Substitutions in a minibinder against an acyl carrier protein

The binder covers a mostly helical surface of an acyl carrier protein from Actinomycetes. Valines and phenylalanines give this surface a nonpolar patch, bordered by serines, an arginine and several acidic side chains. The binder has 72 residues and lays two helices across it.

The target sequence is: MTGKSIGHDREELIRQRVADIWREVLTVSGDQPDATFFELSGDSVAAVRIVSRIEEDLDVLIDVGDIFEDDPTLASLTDSVLHRTTSPAHG

The starting binder is: PFEHLSRRERRRLRREFIKDLKYIKRQEPRYLRRHRRRLAKEKDPRERRRLIRNKIQFKRDKAELKRAIKEL

Predicted starting complex, target first:
Amino acid sequence: MTGKSIGHDREELIRQRVADIWREVLTVSGDQPDATFFELSGDSVAAVRIVSRIEEDLDVLIDVGDIFEDDPTLASLTDSVLHRTTSPAHG
Amino acid sequence: PFEHLSRRERRRLRREFIKDLKYIKRQEPRYLRRHRRRLAKEKDPRERRRLIRNKIQFKRDKAELKRAIKEL
């Protein structure tokens, strides 16, 4: 079992952390799984907090424009973060 | 709009807003470069207007944050 689920564990950590950041920044108090950033009253400060905390906690760079202009859901933001962590190693 | 907060609460909120402003200053150049590139390539008038409105909103939100810091 050692090392077998490392990719799965990393993915689950990312899903959990992004959800926590999303809920804390947007003050989600309930089950709103399909709401978009703007539907949850997101503004520029919220978008900047989200991308900055994702960078700090997960070492993944997300452009503020990916949030503020694309108006993601939690699921689509999470997918963006996951795709960025699967970038191939240089070389 | 901060009249209901104690002096201690206002100081804490001001520090948090200053941190937010630092984040905005770090992220804004990235956002503006991306915005310029997207607007240069976008031909659909509705999408162009949306992109312009989003930039205006971003600038307005930054200004409102600065004003809030001064009021705290």

Every structure and every effect on binding described here comes from a computer model, with nothing measured. Each trial makes one substitution in the working design, the best so far, and is compared with it.

The first trial changes the binder's Phe58 to Pro. This phenylalanine, in the second helix, rests against the target's Ser44 and Phe68. Predicted affinity falls sharply, and the model cannot place the variant on the target with confidence. Proline removes the aromatic ring and lacks the backbone NH that a helix needs for hydrogen bonding, so it probably damages both the contact and the helix supporting it. Phe58 stays.

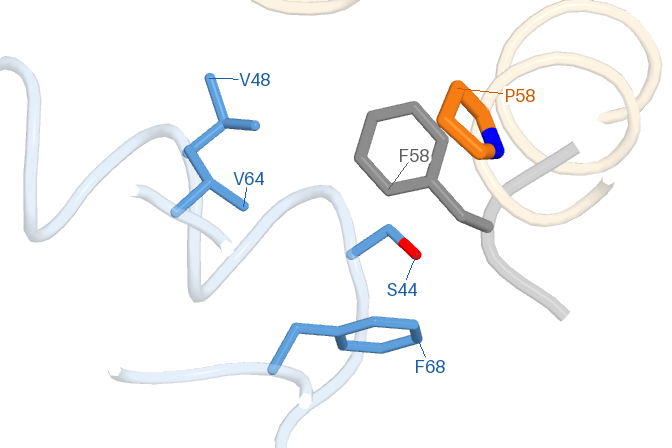
Phe58 to Pro, laid onto the earlier design's pose near the target's Ser44, Val48, Val64 and Phe68, with the old side chain gray, the new one orange and target residues blue. In every panel, a dashed line is a polar contact in that particular model; only those that persist from model to model count as bonds in the text.

Next door, the binder's Gln57 lies against the target's Phe68, and the second trial changes it to Gly. The variant is a poorer predicted binder and is dropped. Glycine loses the Phe68 contact and only grazes Ser44. Having no side chain, it likely leaves the ring less covered, and its flexibility may also weaken the helix.

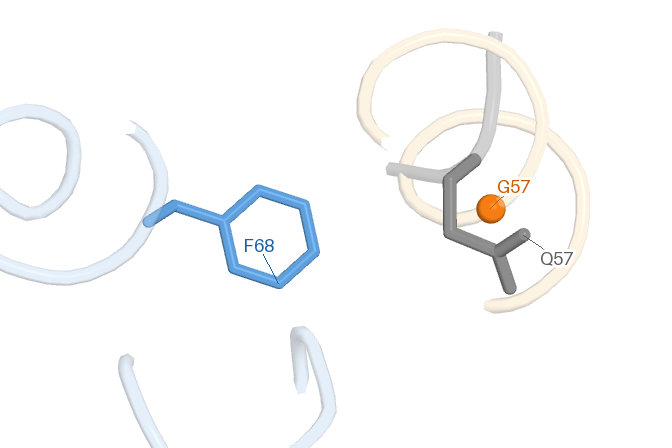
Gln57 to Gly, beside the target's Phe68.

The third trial changes Phe58 to Trp, again replacing the ring that meets the target's Ser44 and Phe68. The substitution is computed to be favorable. Tryptophan keeps those contacts and reaches Val64, which suggests that the larger ring covers more of the nonpolar patch. Elsewhere, the binder's Asn54 trades its contact with Phe68 for a hydrogen bond to that residue's backbone, and its Arg34 gains a salt bridge with the target's Asp63. Trp58 enters the working design.

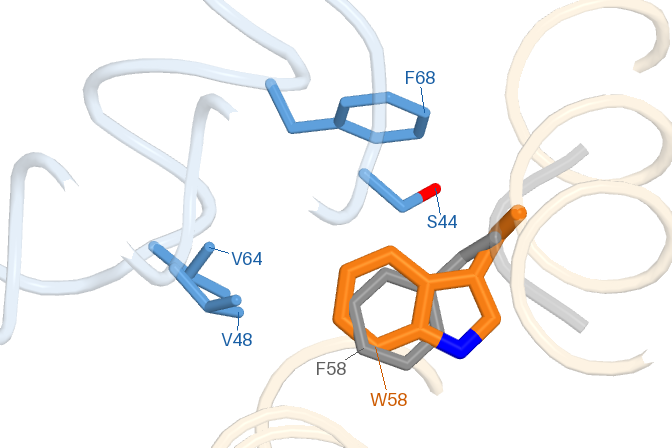
Phe58 to Trp, with the target's Ser44, Val48, Val64 and Phe68.

Farther along the second helix, the binder's Leu65 just brushes the target's Val45. The fourth trial changes Leu65 to Arg, and by the model the variant is less likely to bind. Arginine makes fuller contact with Val45 but brings its positive charge close to the target's Arg49. Repulsion probably outweighs the added contact, and Leu65 is retained.

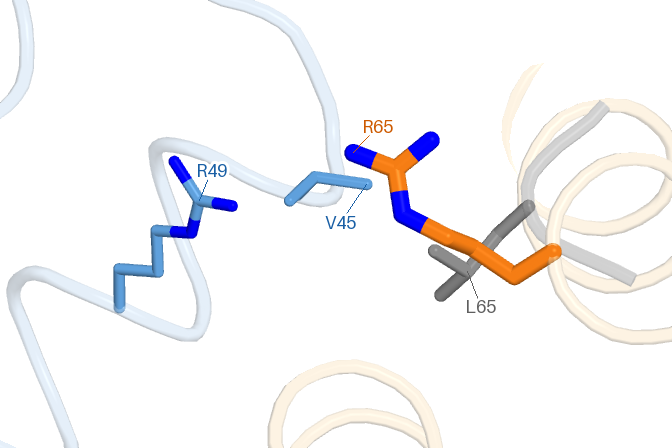
Leu65 to Arg, near the target's Val45 and Arg49.

In the binder's first helix, Asp20 touches the target's Val45 and Arg49 and forms a salt bridge with the arginine. The fifth trial changes Asp20 to Glu. This is predicted to be harmful, so it is not kept. Glutamate still touches Arg49 but loses both the salt bridge and the Val45 contact. The charge is the same, so the extra methylene group seems to make a poor fit.

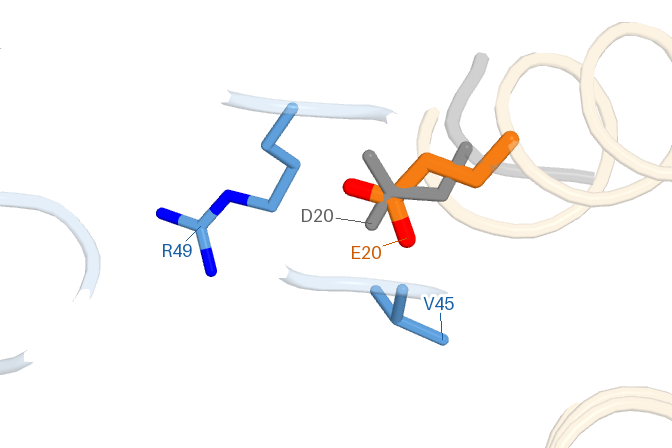
Asp20 to Glu, with the target's Val45 and Arg49.

The sixth trial changes Asp20 to Asn, at the same spot against Val45 and Arg49. Predicted affinity hardly moves. Asparagine, neutral and close to aspartate in shape, keeps both contacts without the salt bridge. Together with the glutamate result, this suggests that length matters more here than charge. Asp20 remains.

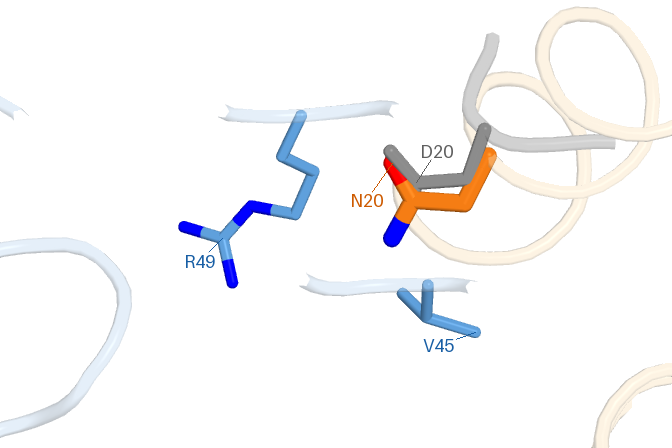
Asp20 to Asn, with the target's Val45 and Arg49.

The binder's Lys19 forms a salt bridge with the target's Glu56, and the seventh trial changes it to Glu. The charge reversal is predicted to be harmless, although the new side chain has no lasting contact with the target. Salt bridges exposed to water often contribute little, which may be the case here. The working design keeps Lys19.

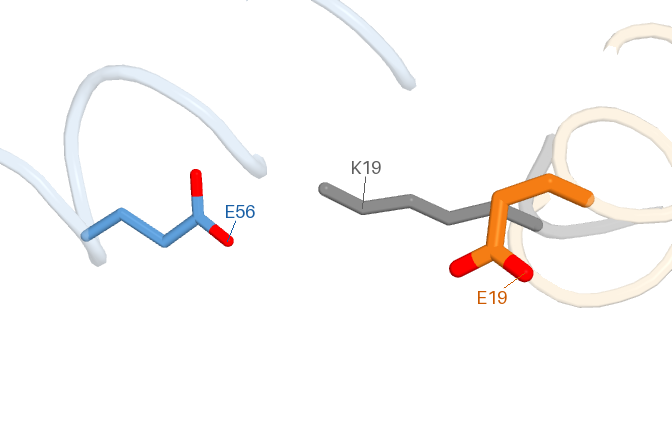
Lys19 to Glu, near the target's Glu56.

The eighth trial changes the binder's Gln27 to Leu. In the working design, this first-helix glutamine touches the target's Val64 and hydrogen bonds to its backbone. Predicted affinity rises. Leucine gives up the hydrogen bond and nestles against Val48, Val51 and Val64. A branched hydrocarbon likely suits this cluster of valines better than a polar amide, which is costly to pull out of water. Leu27 is carried forward.

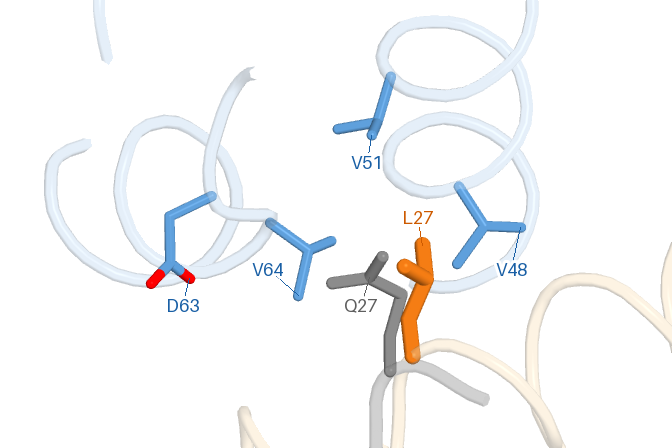
Gln27 to Leu, with the target's Val48, Val51, Asp63 and Val64.

One helical turn earlier, the binder's Tyr23 lies against the target's Val48 and Ser52 and hydrogen bonds to Glu56. The ninth trial changes Tyr23 to Asp, and the result is a better predicted binder. Aspartate still touches Val48 and now hydrogen bonds to Ser52, while the link to Glu56 is gone. The gain could come from the new bond or from removing a bulky ring, and this trial alone cannot separate the two. Asp23 joins the working design.

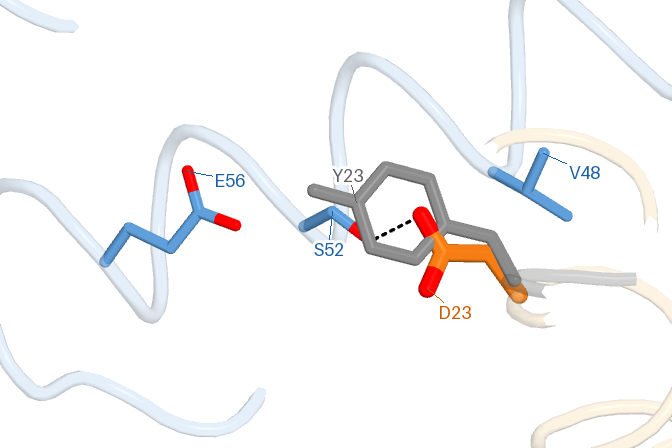
Tyr23 to Asp, with the target's Val48, Ser52 and Glu56.

The tenth trial changes the binder's Glu3 to Asp, in a loop near the start of the chain that has no steady contact with the target. The substitution is computed to be neutral and is set aside. Aspartate makes no steady contact either, so there is probably little for the shorter side chain to affect.

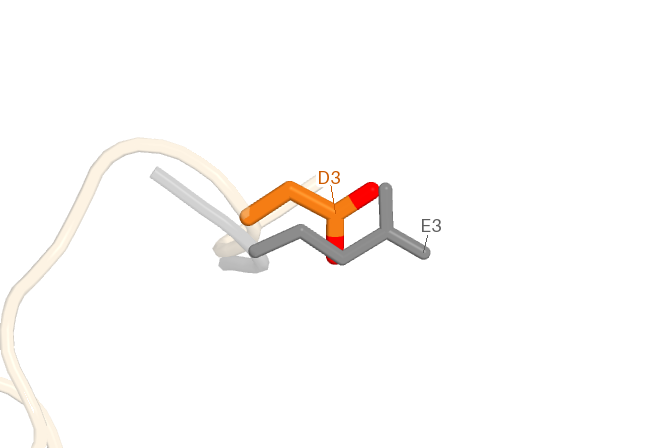
Glu3 to Asp, with no target residue close enough to be drawn.

The binder's Tyr31, in the first helix, meets the target's Val64, Phe68 and Glu69, and hydrogen bonds to the glutamate. The eleventh trial changes Tyr31 to Phe. Predicted affinity stays about level. Phenylalanine touches the same residues without the hydrogen bond, and the binder's Arg34 picks up a salt bridge with Glu69. The hydroxyl appears dispensable while the ring is in place. Tyr31 stays.

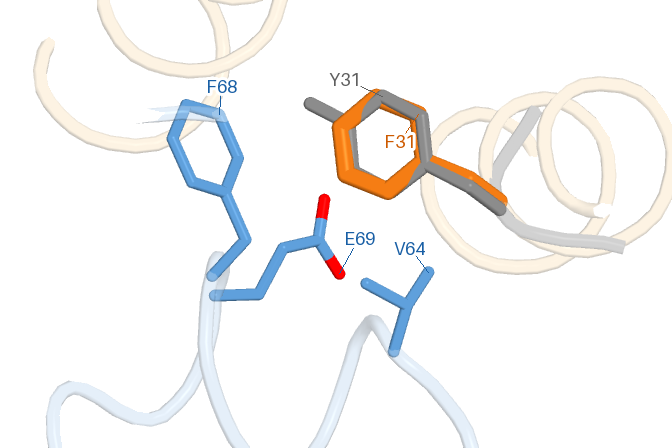
Tyr31 to Phe, with the target's Val64, Phe68 and Glu69.

The twelfth trial changes the binder's Gln57 to Lys, where glutamine leans on the target's Phe68. By the model, the variant is about as likely to bind, and it is not adopted. Lysine keeps Phe68 and also reaches the target's Phe38 and Asp43, but the binder's Asp61 loses a hydrogen bond to Ser44, so gains and losses may cancel. Considering glycine as well, this position seems to need a side chain long enough to meet Phe68.

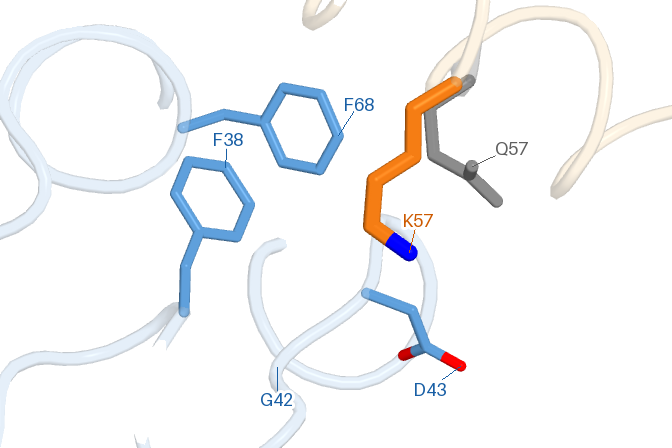
Gln57 to Lys, with the target's Phe38, Gly42, Asp43 and Phe68.

The thirteenth trial changes the binder's Asp23 to Gln, replacing the residue that touches the target's Val48 and hydrogen bonds to Ser52. The change is predicted to be harmless. Glutamine makes the same contacts, so a negative charge is apparently not required. Asp23 is retained.

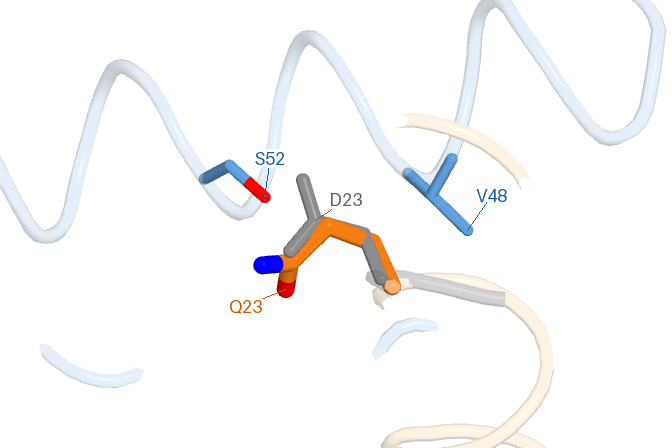
Asp23 to Gln, with the target's Val48 and Ser52.

The binder's Arg34, in the first helix, forms salt bridges with the target's Asp63, Asp66 and Asp70, and touches Gly65 with a hydrogen bond to its backbone. The fourteenth trial changes Arg34 to Glu. Predicted affinity is essentially unchanged, even though glutamate holds none of these contacts. The binder's Arg38 gains a salt bridge with Asp66 and its Asn54 a hydrogen bond to Glu69, so other side chains may compensate along this acidic edge. Arg34 stays.

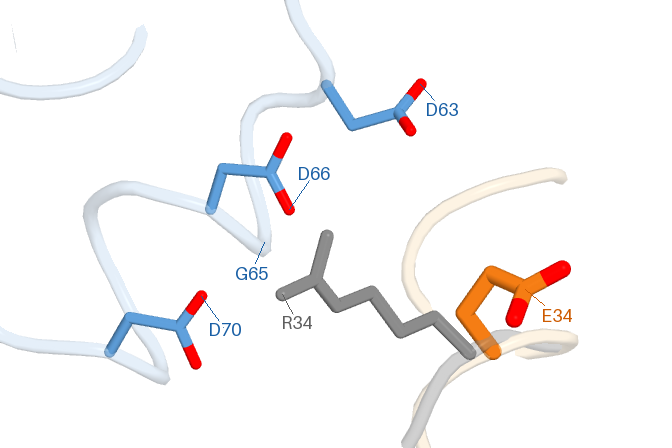
Arg34 to Glu, near the target's Asp63, Gly65, Asp66 and Asp70.

The binder's Trp58 now contacts the target's Ser44, Val48, Val64 and Phe68, and the fifteenth trial changes it back to Phe. The reversal is computed to be neutral. Phenylalanine keeps only Ser44 and Phe68, and the contacts do not explain why that costs so little. Tryptophan's earlier advantage may depend on its surroundings, which now include Leu27 and Asp23, or may be less firm than it looked. Trp58 remains.

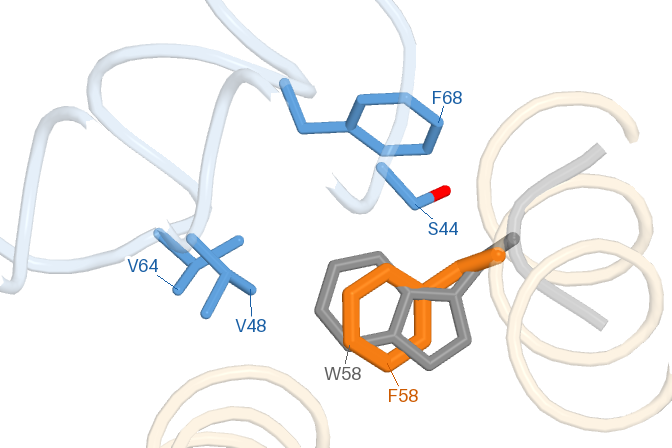
Trp58 to Phe, with the target's Ser44, Val48, Val64 and Phe68.

The sixteenth trial changes the binder's Asp23 to Ser, at the position that touches the target's Val48 and hydrogen bonds to Ser52. The variant is neither a better nor a poorer predicted binder, and Asp23 stays. Serine keeps Val48 but loses the hydrogen bond. Since aspartate, glutamine and serine fare alike, the earlier gain probably owed more to removing tyrosine than to any particular bond.

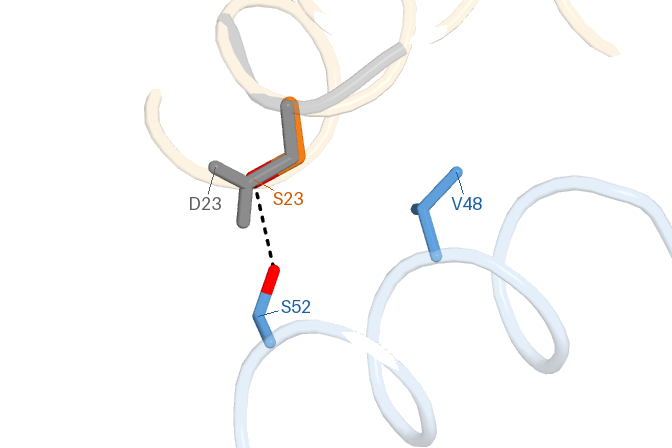
Asp23 to Ser, with the target's Val48 and Ser52.

The best design overall carries Phe58 to Trp, Gln27 to Leu and Tyr23 to Asp. It is a much better predicted binder than the starting design, and the model is confident in its interface.

Its sequence is: PFEHLSRRERRRLRREFIKDLKDIKRLEPRYLRRHRRRLAKEKDPRERRRLIRNKIQWKRDKAELKRAIKEL

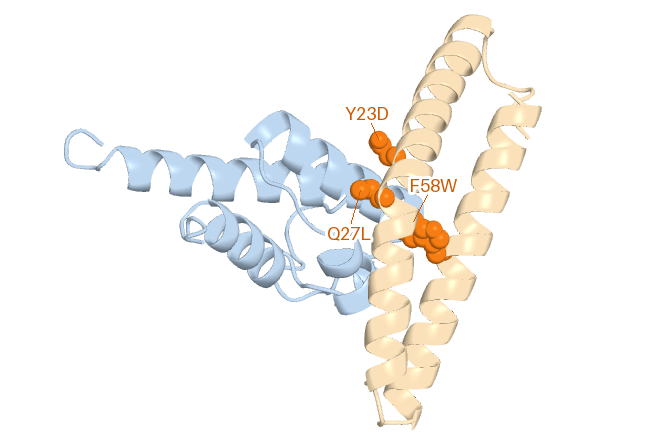
The whole final complex, with the target pale blue, the binder pale orange and the side chains that differ from the start as orange spheres.

The predictions favor a binder that covers the target's Val48, Val51, Val64 and Phe68 with nonpolar side chains. That means leucine at binder position 27 and an aromatic ring at 58, where tryptophan's edge over phenylalanine is uncertain. At 31, tyrosine and phenylalanine serve equally well. Around this core, the model favors glutamine or lysine at 57 to meet Phe68, a short aspartate or asparagine at 20 against Val45 and Arg49, and a polar residue smaller than tyrosine at 23. The salt bridges from the binder's Lys19 and Arg34 appear individually dispensable. The predictions argue against proline at 58, glycine at 57, the longer glutamate at 20, and arginine at 65, where it approaches the target's Arg49.